Q: The target is the C2 domain of Copine-B from Dictyostelium discoideum: ETGVIEITAEEIRETGHNFLFKINGTKLDKKDLFTSDPYFKIYKTSSSGNVLVYQSVVIKNTLNPNYEPVMMKLEELNNGDMFRELVFEFWDHDSVGEHDFIGLFTTNADTVLKGITREFPLIN

The starting antibody Fv, numbered sequentially along each chain, is: VH: QVQLVQSGAEVKKPGASVKVSCKAFGYTFLDSKIHWVRQAPGQGLEWVGWIDPNFLEINYAQKFQGRVTMTRDTSISTAYMELSRLRSDDTAVYYCARRNKYNKADVIWGQGTMVTVSS VL: DIQMTQSPSSVSASVGDRVTIACRASESISNKLNWYQQRPGKAPQLLIYAADKLGSGVPSRFSGSGSGTDFTLTINSLQPEDFATYYCQQRNSPYRTFGGGTKLEIK

Here is the predicted structure of the unmutated complex.
Amino acid sequence: ETGVIEITAEEIRETGHNFLFKINGTKLDKKDLFTSDPYFKIYKTSSSGNVLVYQSVVIKNTLNPNYEPVMMKLEELNNGDMFRELVFEFWDHDSVGEHDFIGLFTTNADTVLKGITREFPLIN
Amino acid sequence: QVQLVQSGAEVKKPGASVKVSCKAFGYTFLDSKIHWVRQAPGQGLEWVGWIDPNFLEINYAQKFQGRVTMTRDTSISTAYMELSRLRSDDTAVYYCARRNKYNKADVIWGQGTMVTVSS
Amino acid sequence: DIQMTQSPSSVSASVGDRVTIACRASESISNKLNWYQQRPGKAPQLLIYAADKLGSGVPSRFSGSGSGTDFTLTINSLQPEDFATYYCQQRNSPYRTFGGGTKLEIK
């Protein structure tokens, strides 16, 4: 069983068209790990493949990370398309070995902004 | 098809530098560390170092510290290893290798680059 | 640096034989040990990772065992393509080190 990601978000219009989101994770482990150094990446989908649009900081030594809020221009996140599929990949940073894949989920800005679904189970 | 393609053979004089390239195909270059390993003729494998192209984390074997520089160019999915102040005992085949970030059972090696250091 | 010692340095064997190769670390490396196979003139290839797990596409006649400081690679029922040089490598430190290699030759 992999962890669950909670997202809250809002649209910000005062200084352009921005997406402000906050991500928290719960039980972000893989196999026999007692702790993790989690980070995440956001990709937007396109006809030519997935494009990286955001990479988080690494939070050390936690299975339950609380990331600081992130503000992004919607044009950068989804090319202004609130229904563009976004892929959120979660990883365990390892400075000795390879980074370990924890899991992923997909969503879009419209779903997250409506806030009906706030929790996303990671799929591995 | 996933592969690593290295630059061609080099012949150098003692005191010179060599820069070997390793171009990645078939996977997202930023997703995996690139290791460099060398092998002198008739000898065993010797680890030179690695670079994490995403975080720019680098580790060199102590033997090469101060003489080796590992860099990368993300726009062309290419890693580089430069070795300076070459000596005859640097003559070796230099390999790049990467392990699949999603599957630890999967390691891909480049074809190797022969570097010959002679007067 | 963690020193890796392989034994024997070479072994002669026949097709069908069972061969065992040893690798010893100068300090505990848990299970962070890989085995590589290198055929003459070719790049090395992963054989075993995490001491006892098979690499992609590796036949089941290969097996690895051990933890801590003492590790073993076993080849059951040698095939002609198994005549090669075998290297262990520790991955417990960011500074990887290889063993000296074991050359497996046809008798």

A: Every structure and binding outcome here is a computed prediction, not a measurement.

Q: The first trial makes two heavy-chain swaps, H:D52S in CDR-H2 and H:K101V in CDR-H3. What happens?

A: The starting design has no reliable pose, so the old contacts are unknown. Predicted affinity decreases. The variant cannot be placed reliably either, leaving the cause open.

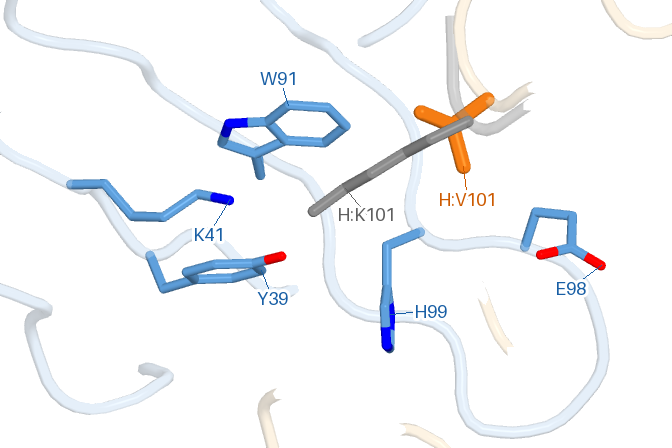
H:K101V near target Y39, K41, W91, E98 and H99, with the old side chain gray, the new one orange and target residues blue. Throughout, dashed lines are the polar contacts of just the one model drawn; the text follows the consensus of the predictions, so the two can differ.

Q: What about H:K104R, in CDR-H3?

A: This lysine's partners are also unknown. The swap keeps the charge but is predicted to weaken binding, with no dependable structure to explain why. The start remains the parent sequence.

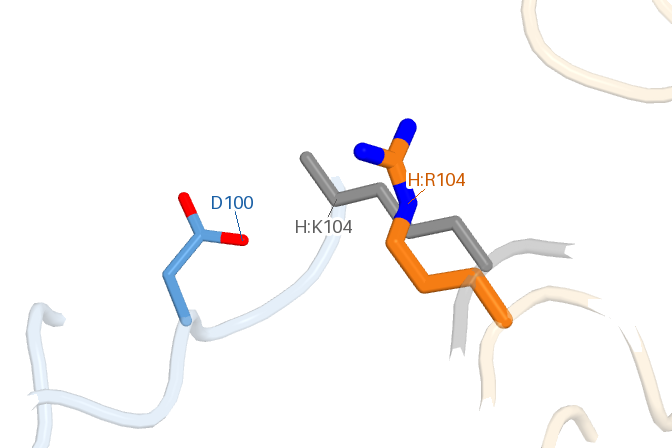
H:K104R beside target D100.

Q: And H:R99F, in the same loop?

A: The arginine has no assignable contacts. Predicted affinity increases greatly, and this becomes the parent sequence. A well-defined complex appears, with H:F99 against target E98. Losing a positive charge beside a glutamate is no obvious gain, so the ring may instead help shape CDR-H3.

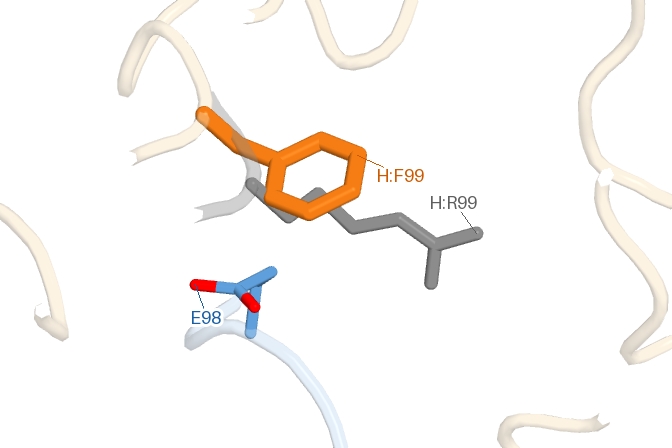
H:R99F beside target E98.

Q: What does H:F55S do?

A: H:F55, in CDR-H2, nestles among target Y39, V58, H93 and H99. The variant is predicted to bind far worse and has no settled pose. Small, polar serine probably cannot cover this largely aromatic patch.

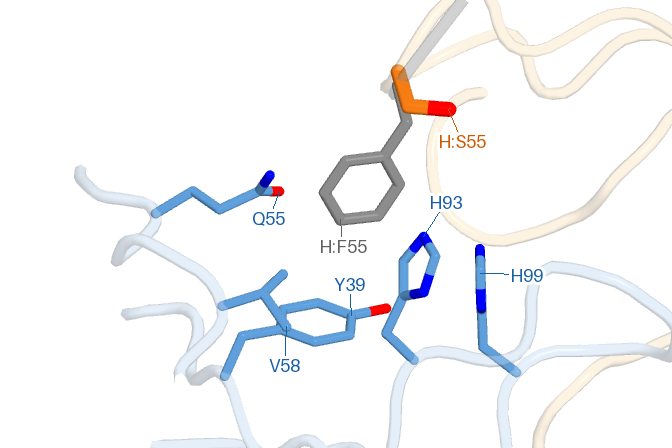
H:F55S overlaid on the parent pose, with target Y39, V58, H93 and H99.

Q: How does nearby H:E57K fare?

A: H:E57 lies against target H93 and hydrogen-bonds to it. Reversing the charge is expected to reduce affinity sharply, and the pose becomes uncertain. Lysine cannot accept a hydrogen bond, which may be what this histidine needs.

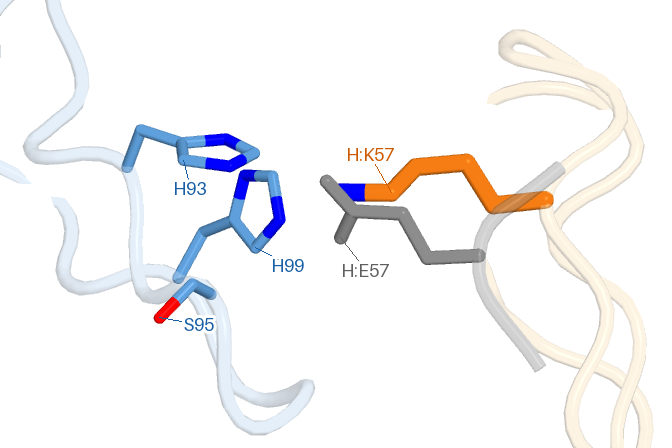
H:E57K near target H93, S95 and H99.

Q: What comes of H:D52Y?

A: In the parent sequence, H:D52 hydrogen-bonds to target H99. The swap is predicted to be very harmful. No clear pose remains; plausibly the bulky ring does not fit where a short acid does.

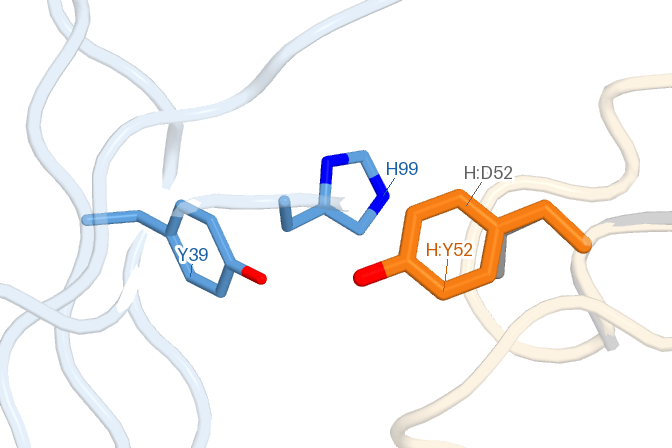
H:D52Y overlaid on the parent pose, with target Y39 and H99.

Q: And H:Y102I, in CDR-H3?

A: H:Y102 hydrogen-bonds to target E89 and rests on target F101. Predicted affinity decreases steeply, and the new contacts cannot be trusted. Branched isoleucine may be a poor substitute for a flat ring against phenylalanine.

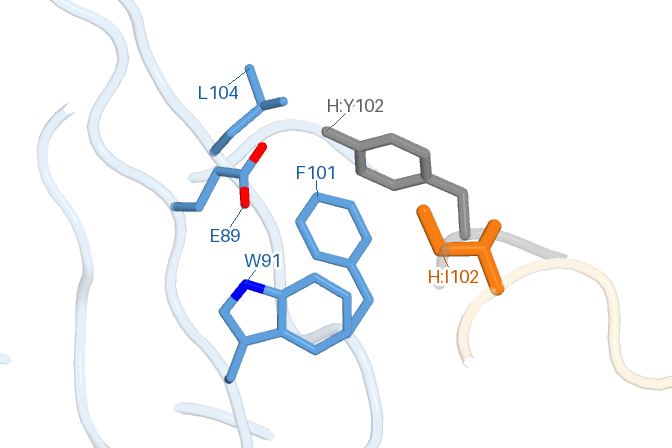
H:Y102I among target E89, W91, F101 and L104.

Q: What happens with H:D52T?

A: This again replaces the aspartate bonded to target H99. It is predicted to weaken binding greatly, leaving no reliable pose. Threonine is small, so bulk alone cannot explain this position; the carboxylate itself probably matters.

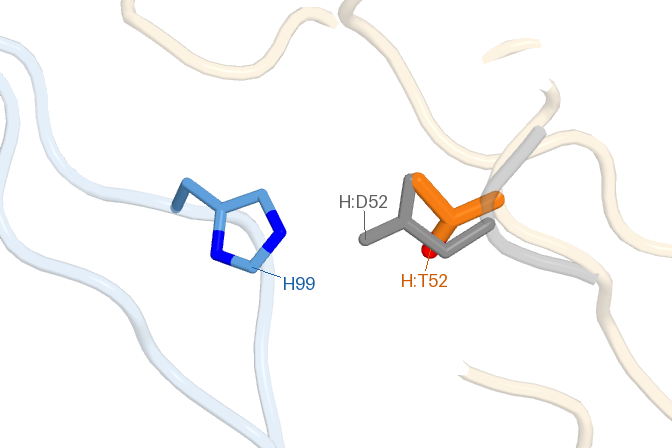
H:D52T overlaid on the parent pose, with target H99.

Q: What about H:N100D?

A: H:N100, in CDR-H3, makes no consistent contact with the target. The swap is expected to enhance affinity and joins the parent sequence. The aspartate has no lasting target partner either, but contacts shift elsewhere. H:K101 gains a hydrogen bond to target Y43, H:E57 meets target S95, and H:W50 moves from target S95 to V96. Hydrogen bonds from H:K33 to the target D94 backbone and from H:H35 to target E98 disappear. The effect seems indirect, perhaps through loop conformation.

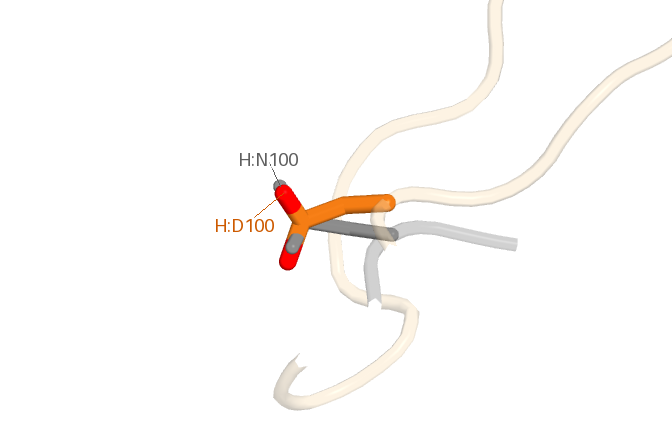
H:N100D, with no target residue near enough to draw.

Q: How do H:K33R and H:F55L do together?

A: H:K33, in CDR-H1, hydrogen-bonds to the backbone of target G97, while H:F55 covers target Y39, V58, H93 and H99. The pair is predicted to bind much worse, with no definite pose. Both swaps keep the chemical class, suggesting that shape matters, but neither can be blamed separately.

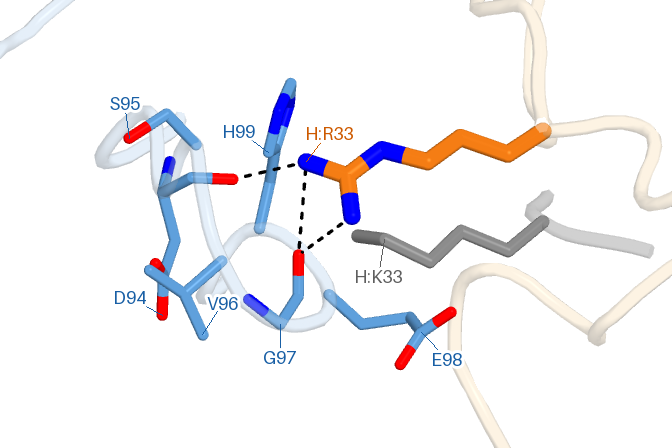
H:K33R beside the target loop from D94 to H99.

Q: And H:N54H with H:E57D, both in CDR-H2?

A: H:N54 hydrogen-bonds to target Q55; H:E57 bonds to target H93 and touches S95. Predicted affinity decreases substantially. Yet the new residues keep those contacts, and H:H54 also presses against target Q55. Elsewhere, H:T28 reaches target L52 and H:K104 loses its bond to the target H99 backbone. These small changes do not readily explain so large a drop.

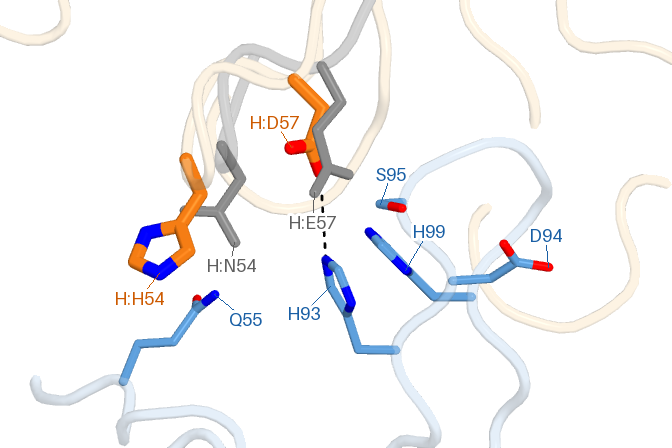
H:E57D and H:N54H near target Q55, H93 and S95.

Q: What does H:Y102F do?

A: The tyrosine now lies against target E89, W91 and F101, hydrogen-bonding to E89. The swap is predicted to be harmless, without a clear gain, so the parent sequence stays. Phenylalanine keeps target W91 and F101 but loses E89. H:E57 settles against target H93, while H:K104 lets go of target E98 and the H99 backbone. Taken with the isoleucine result, this suggests the ring matters more than the hydroxyl.

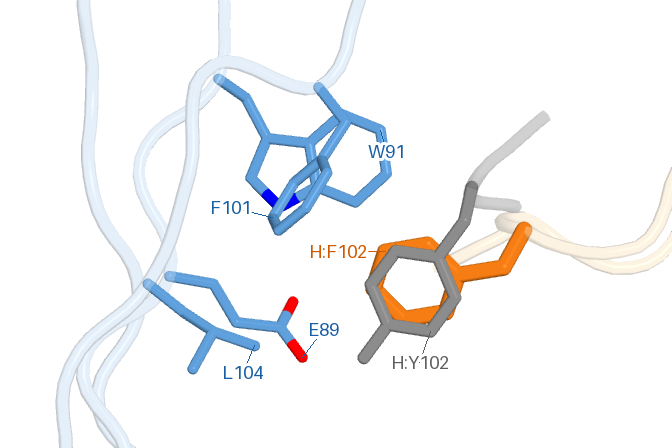
H:Y102F among target E89, W91, F101 and L104.

Q: What if H:N54A accompanies H:Y102F?

A: The old side chains hydrogen-bond to target Q55 and E89, respectively. The pair is predicted to strengthen binding, and both swaps enter the parent sequence. H:A54 only grazes target Q55, and H:F102 rests on target W91 and F101. H:T28 and H:L30 now meet target L52, and H:K33 regains the target D94 backbone. H:W50, H:E57 and H:K104 lose their packing against target V96, S95 and E98, respectively. Since H:Y102F alone is neutral, alanine probably makes the difference, at least in this pairing, perhaps by letting CDR-H1 settle closer.

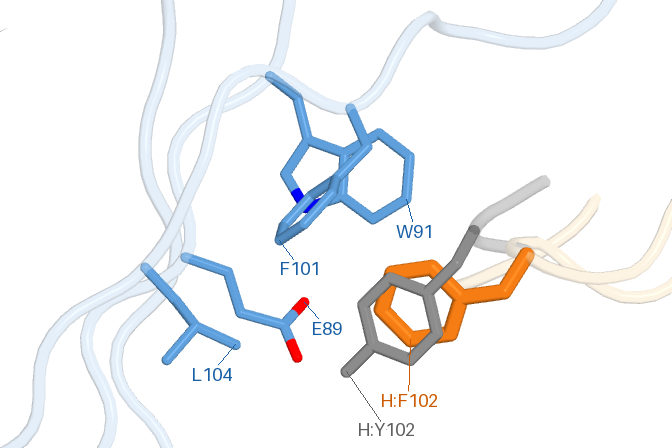
H:Y102F in the double swap, with target E89, W91, F101 and L104.

Q: On the light chain, what about L:P94I?

A: L:P94, in CDR-L3, sits against target V96. Predicted affinity is essentially unchanged, and the parent sequence keeps proline. Isoleucine touches the same valine, so either nonpolar side chain seems adequate.

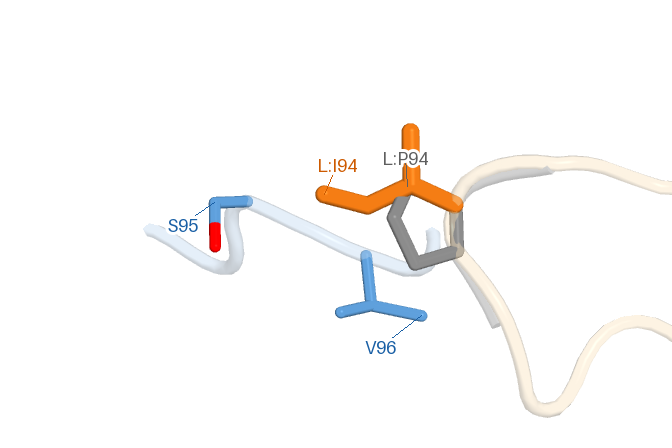
L:P94I beside target S95 and V96.

Q: How do H:L30I and H:K101N fare?

A: H:L30 contacts target L52. H:K101 forms a salt bridge with target E89, hydrogen-bonds to Y43 and lies along W91, though near the target's positive K41. The pair is expected to reduce affinity greatly. H:I30 still touches target L52. H:N101 contacts target W91, E98 and H99 and bonds to the H99 backbone, but loses E89 and Y43. Losing lysine's reach and charge is a likely cause, although the swaps are not separated.

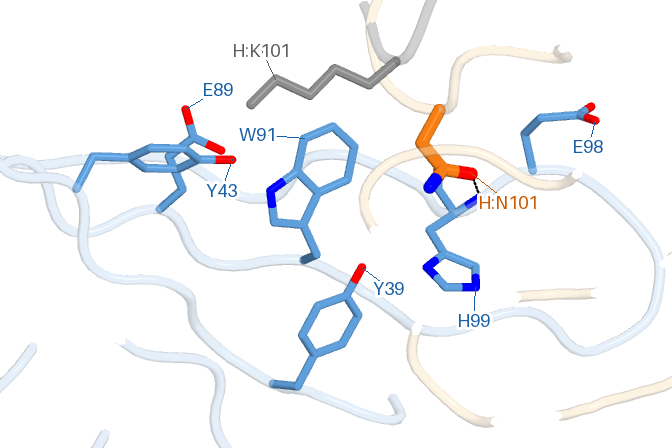
H:K101N among target Y43, E89, W91, E98 and H99.

Q: And H:D52E with L:S93R?

A: H:D52 bonds to target H99, while L:S93, in CDR-L3, just brushes target V96. Together the swaps are predicted to be very harmful, and the pose is no longer dependable. Glutamate keeps the charge but may be too long, or arginine may crowd the target loop; this trial cannot distinguish the two.

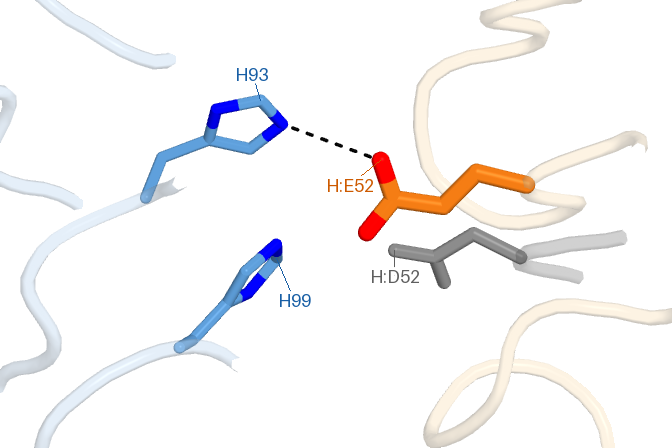
H:D52E near target H93 and H99.

Q: Which design is best overall?

A: The one carrying H:N54A, H:R99F, H:N100D and H:Y102F, which is predicted to bind far better than the start: VH: QVQLVQSGAEVKKPGASVKVSCKAFGYTFLDSKIHWVRQAPGQGLEWVGWIDPAFLEINYAQKFQGRVTMTRDTSISTAYMELSRLRSDDTAVYYCARFDKFNKADVIWGQGTMVTVSS VL: DIQMTQSPSSVSASVGDRVTIACRASESISNKLNWYQQRPGKAPQLLIYAADKLGSGVPSRFSGSGSGTDFTLTINSLQPEDFATYYCQQRNSPYRTFGGGTKLEIK

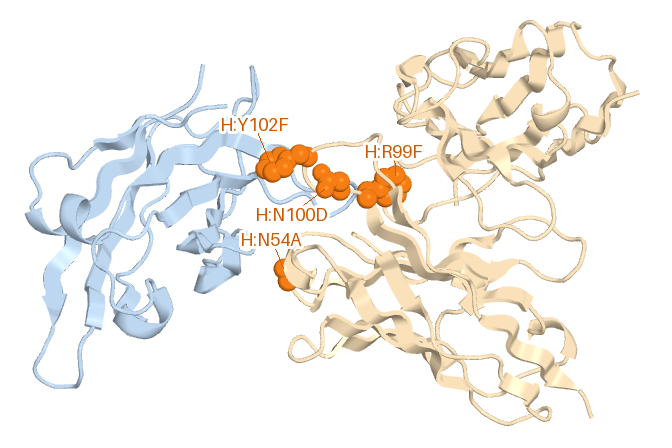
The whole complex, with the target pale blue, the binder pale orange and side chains that differ from the start as orange spheres.

Q: What does this target want from a binder?

A: The predictions favor aromatic rings on two patches: H:F55 against target Y39, V58, H93 and H99, and H:F102 or H:Y102 against target W91 and F101. On the target's strands, they also favor the long, positive H:K101 reaching E89 and Y43. The modelled complex adds a salt bridge from H:D31 to target K41, though that position is never varied.

Along the target loop from H93 to H99, they favor well-placed polar groups: the acids H:D52 and H:E57 at the histidines, and H:K33 at the backbone. L:R91 and L:R96, also unvaried, engage target E98 and the V96 backbone, while nonpolar L:P94 or L:I94 suits that valine's side chain. H:F99, H:D100 and probably the small H:A54 seem to help by positioning the binder's loops.

The predictions argue against removing the rings at H:F55 and H:F102, reversing the charge of H:E57, or replacing H:D52. They also advise caution with conservative swaps in CDR-H1 and CDR-H2, where even mild-looking pairs sharply lower predicted affinity.